The target is FlgB, a protein of the rod in the bacterial flagellar basal body. Its binding site is largely helical, with hydrophobic side chains lying among charged ones. All structures and outcomes described here are computed by a predictive model rather than measured, and real binding may differ.

The FlgB sequence is: MQIVDLIGRALSIRAFYHKVVSGNIANAQTPGYREKEIDFRRELDRRTGTEAGLAPSGDAGYTVTENPGHDGLARLDGNTVNLEDQTVKLTENQLMYQALVQMASKRFAMMKYLIGEGKR

The starting minibinder, of 80 residues, is: SAKQMDLYQDGKAALKAGKLKKKFHPKNKELQAAVDRLQALLDKVDADPDSDDKALYKALEEAVKKVLKLMPELTKQKNN

Modelled complex:
Amino acid sequence: MQIVDLIGRALSIRAFYHKVVSGNIANAQTPGYREKEIDFRRELDRRTGTEAGLAPSGDAGYTVTENPGHDGLARLDGNTVNLEDQTVKLTENQLMYQALVQMASKRFAMMKYLIGEGKR
Amino acid sequence: SAKQMDLYQDGKAALKAGKLKKKFHPKNKELQAAVDRLQALLDKVDADPDSDDKALYKALEEAVKKVLKLMPELTKQKNN
């Protein structure tokens, strides 16, 4: 697999993860709402697999799982979202996304230079 | 060469991304090793930037790919 293909796959997964984390934050006060996560390895492989302690769900091309480690910290309304944890996840994802975008941009800038020089 | 410069820039950016991810996953030894390897190879390139050491740049390419494959690795679900 080429470097540019790896960057592109990582960017796509990170864009989807941003939506998942943003959804958790938006529902931090929704009764009964449980935190959603994704399995980056499964999404990168494009295969659904059996995960320990979780049944496959979300056949829309992504495996979304609920975080069972927060069940012991669930509020009386059944919500398992921890805003501090989600903020850290969102921050990491945004920073990783920016780093990957910068790598992709450097690749395109170099390609433009070579095309401009060898234009014929 | 233009290919070596492109790979060098990939290496610098992958190193920055890998170090950032390492801050969020400090116990991941596979990530730590991959970042350390990439750093060492970039240091060798910096020491002789005009070198056409094909073996060094091949190792650099593989180190960059390794770091990039670990970028989405948050999915390990706390299994080491």

The binder meets FlgB mainly through helices 1 and 3. Helix 1 lies along the target from V88 to M110, while helix 3 rests against target I3 and L6 and reaches R14 and F40. Each candidate makes one or more swaps in the template, the best design so far, and is compared with it.

With D6E/A17W/F24R, predicted binding is weaker. In the template, F24 of helix 1 lies against target V88, E92 and L95, D6 meets target M110, and A17 grazes target M96 and A99. The candidate cannot be placed reliably, so the missing aromatic ring is only one possible cause.

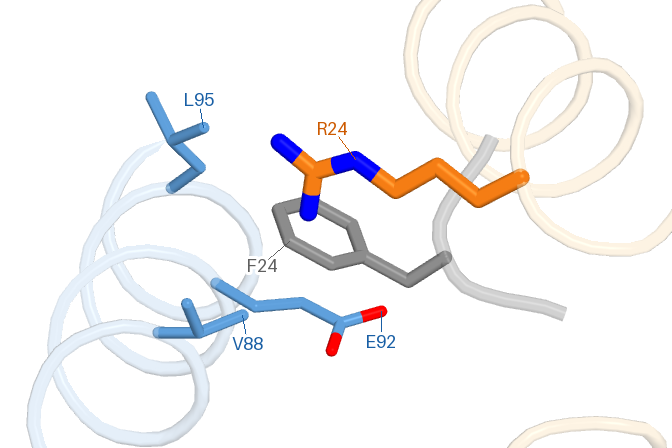
F24R is shown with the old side chain in gray, the new in orange, and target V88, E92 and L95 in blue. Throughout, dashed lines are the polar contacts of just the one model drawn; the text goes by what most predictions agree on, which may be fewer bonds.

F24M alone also brings a predicted loss. Methionine is hydrophobic, yet no dependable pose remains, suggesting that the patch around target V88 and L95 prefers a broad, rigid ring to a flexible chain.

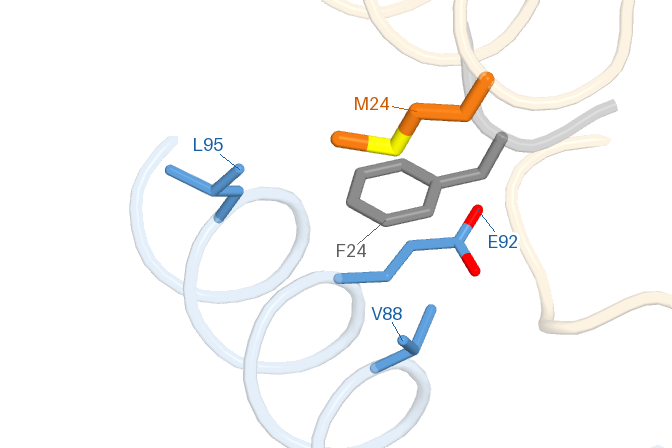
F24M appears beside target V88, E92 and L95.

L74K leaves predicted affinity about the same. This helix 3 leucine rests on target E92, whereas lysine finds no lasting partner despite its complementary charge. The contact seems dispensable, and the template stays as it is.

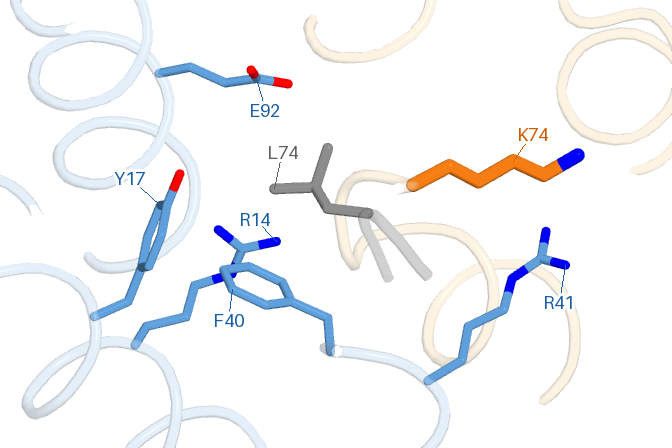
L74K is drawn with target R14, Y17, F40, R41 and E92.

E61F/V64L/T75W is computed to be strongly unfavorable. Beforehand, V64 of helix 3 sits against target I3, E61 skims the same residue, and loop residue T75 has no stable contact. All three grow, so crowding is plausible, but the resulting pose is too uncertain to show it.

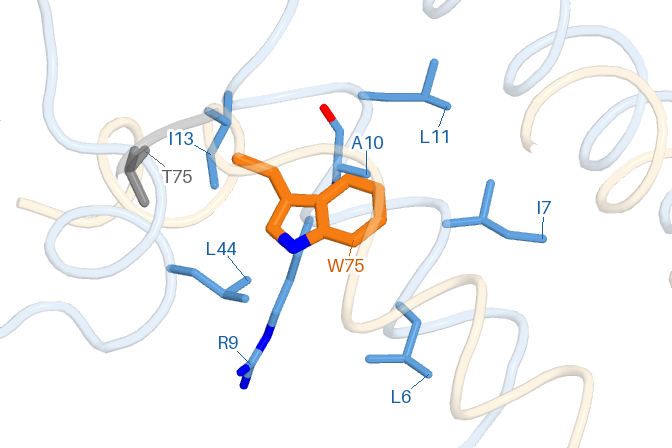
T75W, laid onto the template's pose, is shown near target L6, A10, I13 and L44.

Predicted affinity falls with L7I/D10L/K69R. Leucine cannot keep the salt bridge from binder D10 to target R107, while the other swaps alter residues next to target I3 and L6. Without a trustworthy pose, their effects cannot be separated.

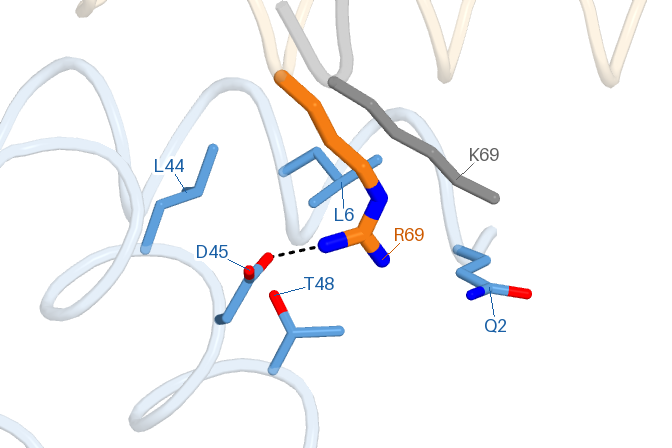
K69R appears with target Q2, L6, L44, D45 and T48.

D6E/F24S/K69H gives a predicted loss. The original residues touch target M110, the L95 patch and L6, respectively, and the new contacts are unresolved. The result is consistent with a need for the binder's F24 ring, although the other swaps may contribute.

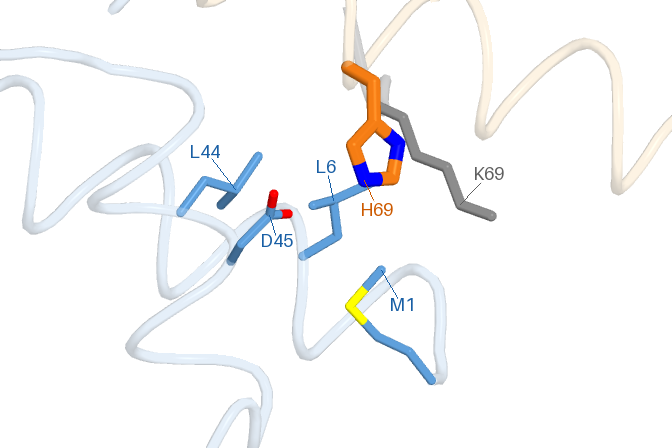
K69H is drawn beside target M1, L6, L44 and D45.

A13I is computed to be neutral. Alanine at this helix 1 position touches target M103, and isoleucine extends to target Q102 and K106, while binder E73 gains a salt bridge to target R41. The added contacts do not explain the flat result, and the swap is not kept.

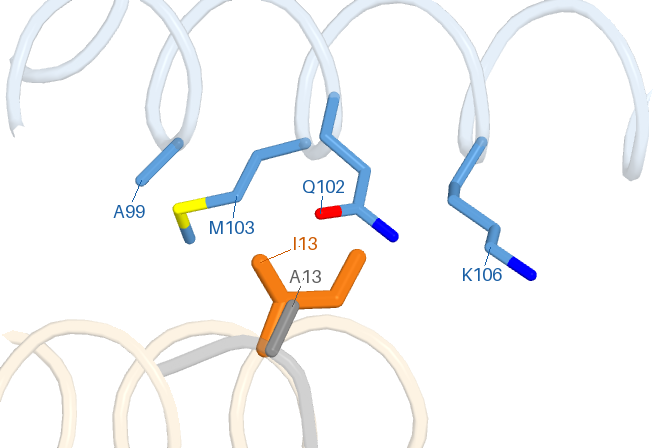
A13I is shown with target A99, Q102, M103 and K106.

With A13Q/K69R/K76G, predicted binding is stronger, and this candidate becomes the template. Binder Q13 retains the contact with target M103, and R69 reaches target L44 as well as L6. In the loop, G76 brushes target Y17 and K89, where lysine had no settled partner. Arginine's reach or glycine's flexibility may help, but no swap is tested alone.

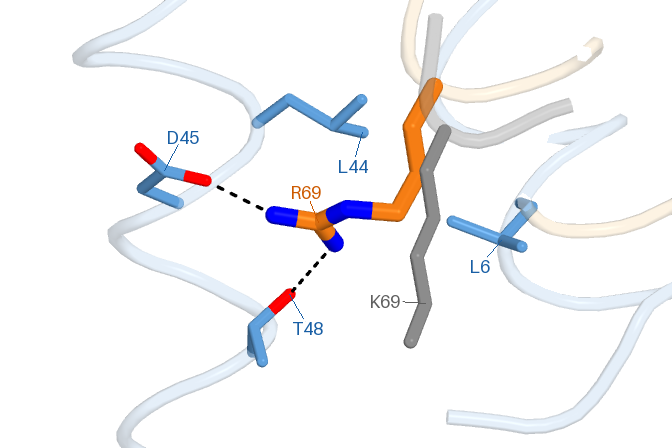
K69R appears among target L6, L44, D45 and T48.

P72I yields a predicted gain and is carried forward. Proline, near the end of helix 3, only skims target R14, F40 and L44, whereas isoleucine settles against target A10, I13 and L44. Binder M71 also gains contact with target L100, and T75 with target R14. The larger aliphatic side chain probably fills this hydrophobic surface better, and removing proline may relieve the helix.

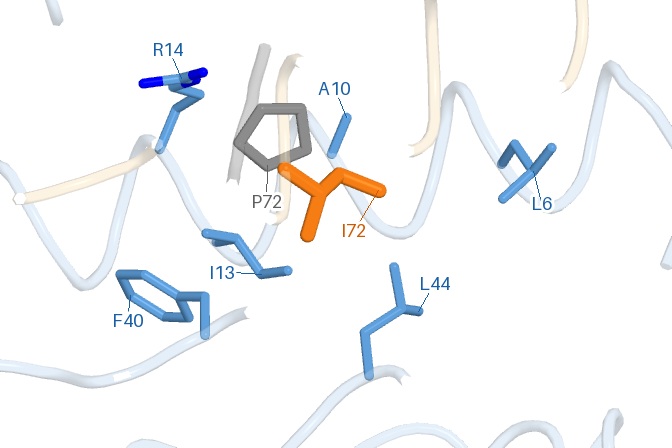
P72I is drawn with target L6, A10, I13, R14, F40 and L44.

Predicted affinity holds steady with G76S. Serine hydrogen bonds to target E92 through both backbone and side chain, which glycine did not do, but binder T75 loses its hold on target R14. These changes may offset each other, and glycine stays.

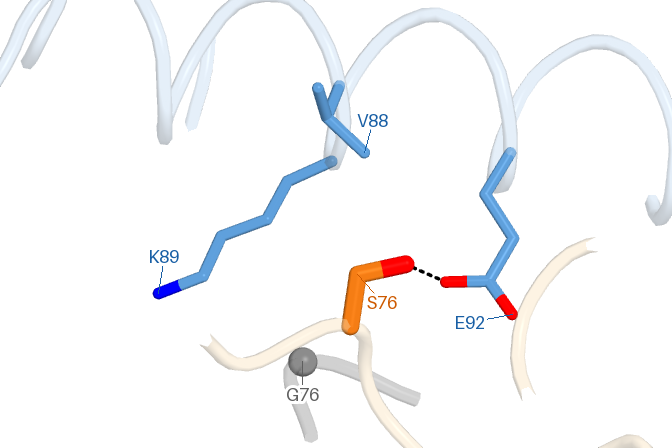
G76S is shown near target V88, K89 and E92, with the old binder laid onto the new pose.

For A17E/F24I/I72V, predicted affinity falls sharply. The swaps put a charge near the nonpolar target residues M96 and A99, remove the ring over target L95, and shorten the side chain facing target A10, I13 and L44. Any could be costly, and no reliable pose is available to distinguish them.

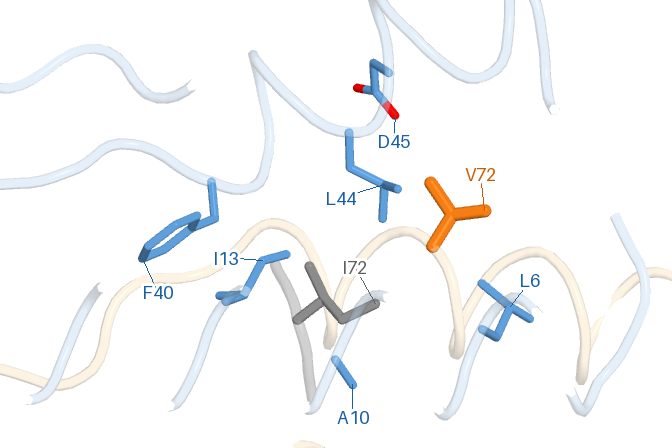
I72V, laid onto the template's pose, appears with target A10, I13, F40 and L44.

M5E makes no appreciable difference to predicted binding. Both side chains merely graze target M110, so this helix 1 position appears peripheral, and the template keeps methionine.

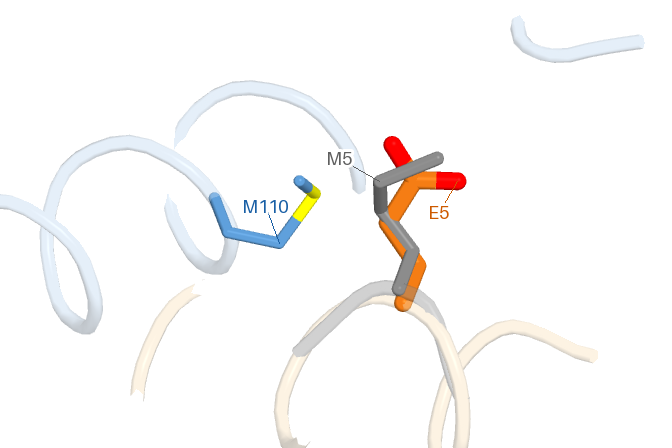
M5E is drawn beside target M110.

A17V/L68I/I72L is predicted to bind about as well as the template and is not adopted. Binder V17 sits more closely on target M96 and A99, while I68 keeps target L6 but loses M103. L72 retains target A10 and L44, exchanging I13 for R14 and F40. Gains and losses may balance, and leucine seems acceptable at position 72 in this combination.

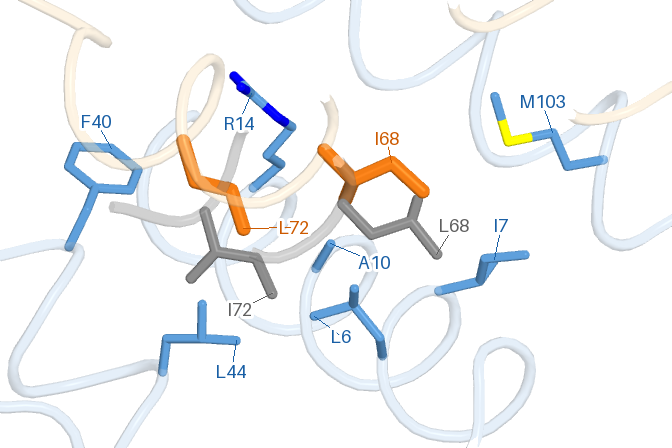
I72L and L68I are shown with target L6, A10, R14, F40, L44 and M103.

Q13A/A14L/I72V produces a large predicted loss. Binder Q13 lay against target M103 and K106, but alanine hardly reaches M103, which the bulkier L14 now contacts. V72 loses target I13 and picks up F40, while binder L68 and M71 part from target M103 and L100, respectively. Packing may be disturbed along both helices, though no single swap can be blamed.

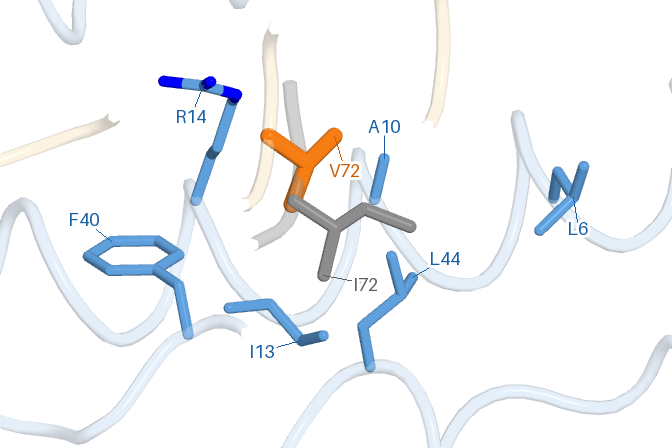
I72V appears among target L6, A10, I13, R14, F40 and L44.

Predicted affinity rises with K21E, which enters the template. The helix 1 lysine formed a salt bridge with target E92 but sat close to the positive charge of target R14. Glutamate pairs with R14 instead and still lies against target M96. Turning repulsion into attraction probably outweighs losing both the old bridge and the hydrogen bond from binder H25 to target E92.

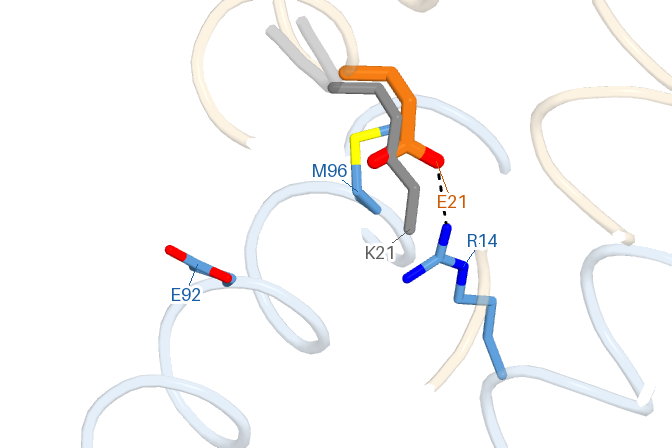
K21E is drawn with target R14, E92 and M96.

With K22L/V64I/R69K, predicted binding is essentially unchanged, and the template stands. Binder position 22 has no persistent contact either way, position 64 stays on target I3, and position 69 stays on target L6. The conservative swaps seem to preserve the packing, and losing the salt bridge from binder K78 to target E37 carries no evident net cost.

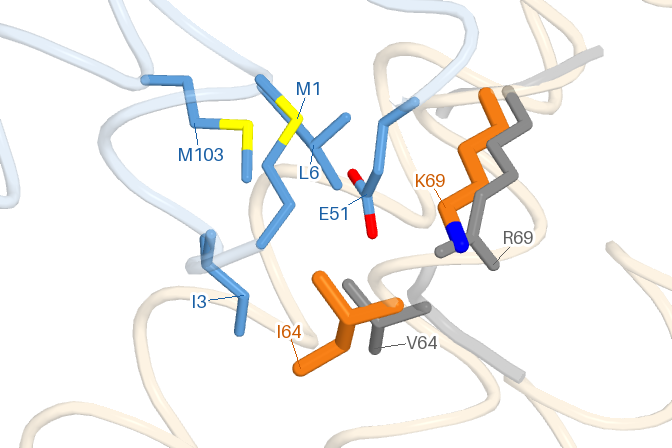
R69K and V64I are shown near target M1, I3, L6, E51 and M103.

D10M is computed to be neither favorable nor unfavorable and is left out. Aspartate touches target I3 and pairs with R107, whereas methionine lies along target K106 and R107. Binder D6 takes over the salt bridge, which may explain the tolerance.

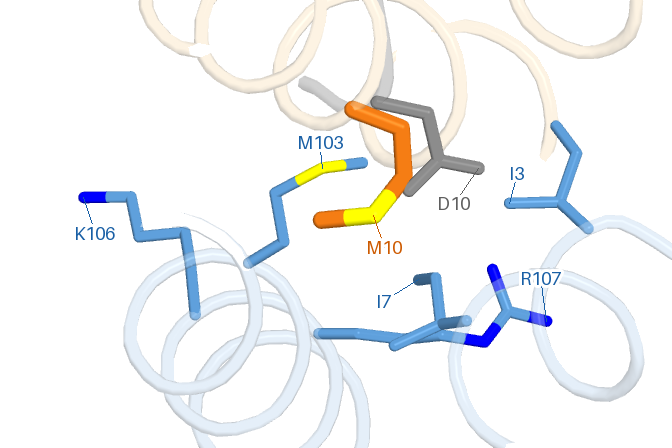
D10M appears with target I3, I7, M103, K106 and R107.

A14G leaves predicted affinity level, so alanine remains. Removing the methyl group loosens the contact with target M103, while binder Q9 gains one with target K106, perhaps in compensation.

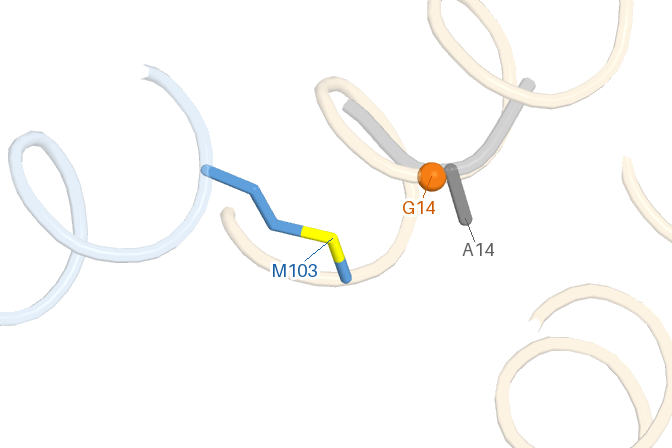
A14G is drawn beside target M103.

The best design overall carries A13Q/K21E/K69R/P72I/K76G. Its predicted binding is far stronger than that of the start, and its interface is modelled with confidence.

Its sequence is: SAKQMDLYQDGKQALKAGKLEKKFHPKNKELQAAVDRLQALLDKVDADPDSDDKALYKALEEAVKKVLRLMIELTGQKNN

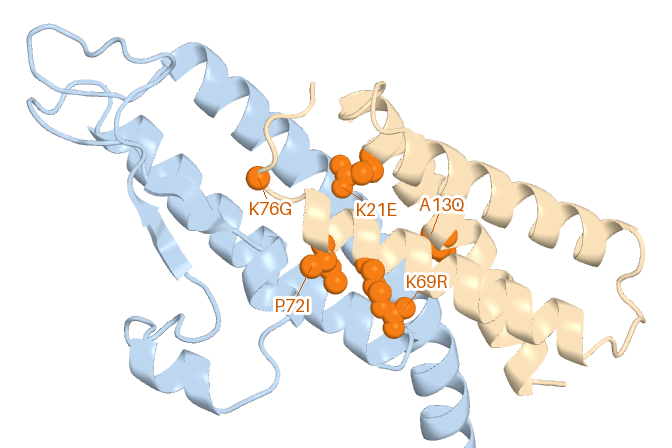
The final complex shows FlgB in pale blue and the binder in pale orange, with side chains that differ from the start as orange spheres.

Against FlgB, the predictions favor hydrophobic packing from two helices, supported by matched charges. The clearest preferences on the binder are phenylalanine at 24 over target L95, glutamate at 21 opposite target R14, and a large aliphatic residue at 72 near target A10 and I13, with isoleucine best supported. Binder L20, V64, L68 and M71 supply further packing. Q13, R69 and G76 are favored as a group, although lysine also appears to serve at 69, and positions 5, 10, 14 and 74 tolerate the single swaps tried.

The predictions argue against removing the ring at 24, placing a positive charge at 21, or leaving proline at 72. Valine at 72 and added bulk across 61, 64 and 75 also warrant caution, though their large predicted losses arise only in combinations. Extra contacts alone do not ensure a predicted gain, so each swap is best judged by its effect on the whole interface.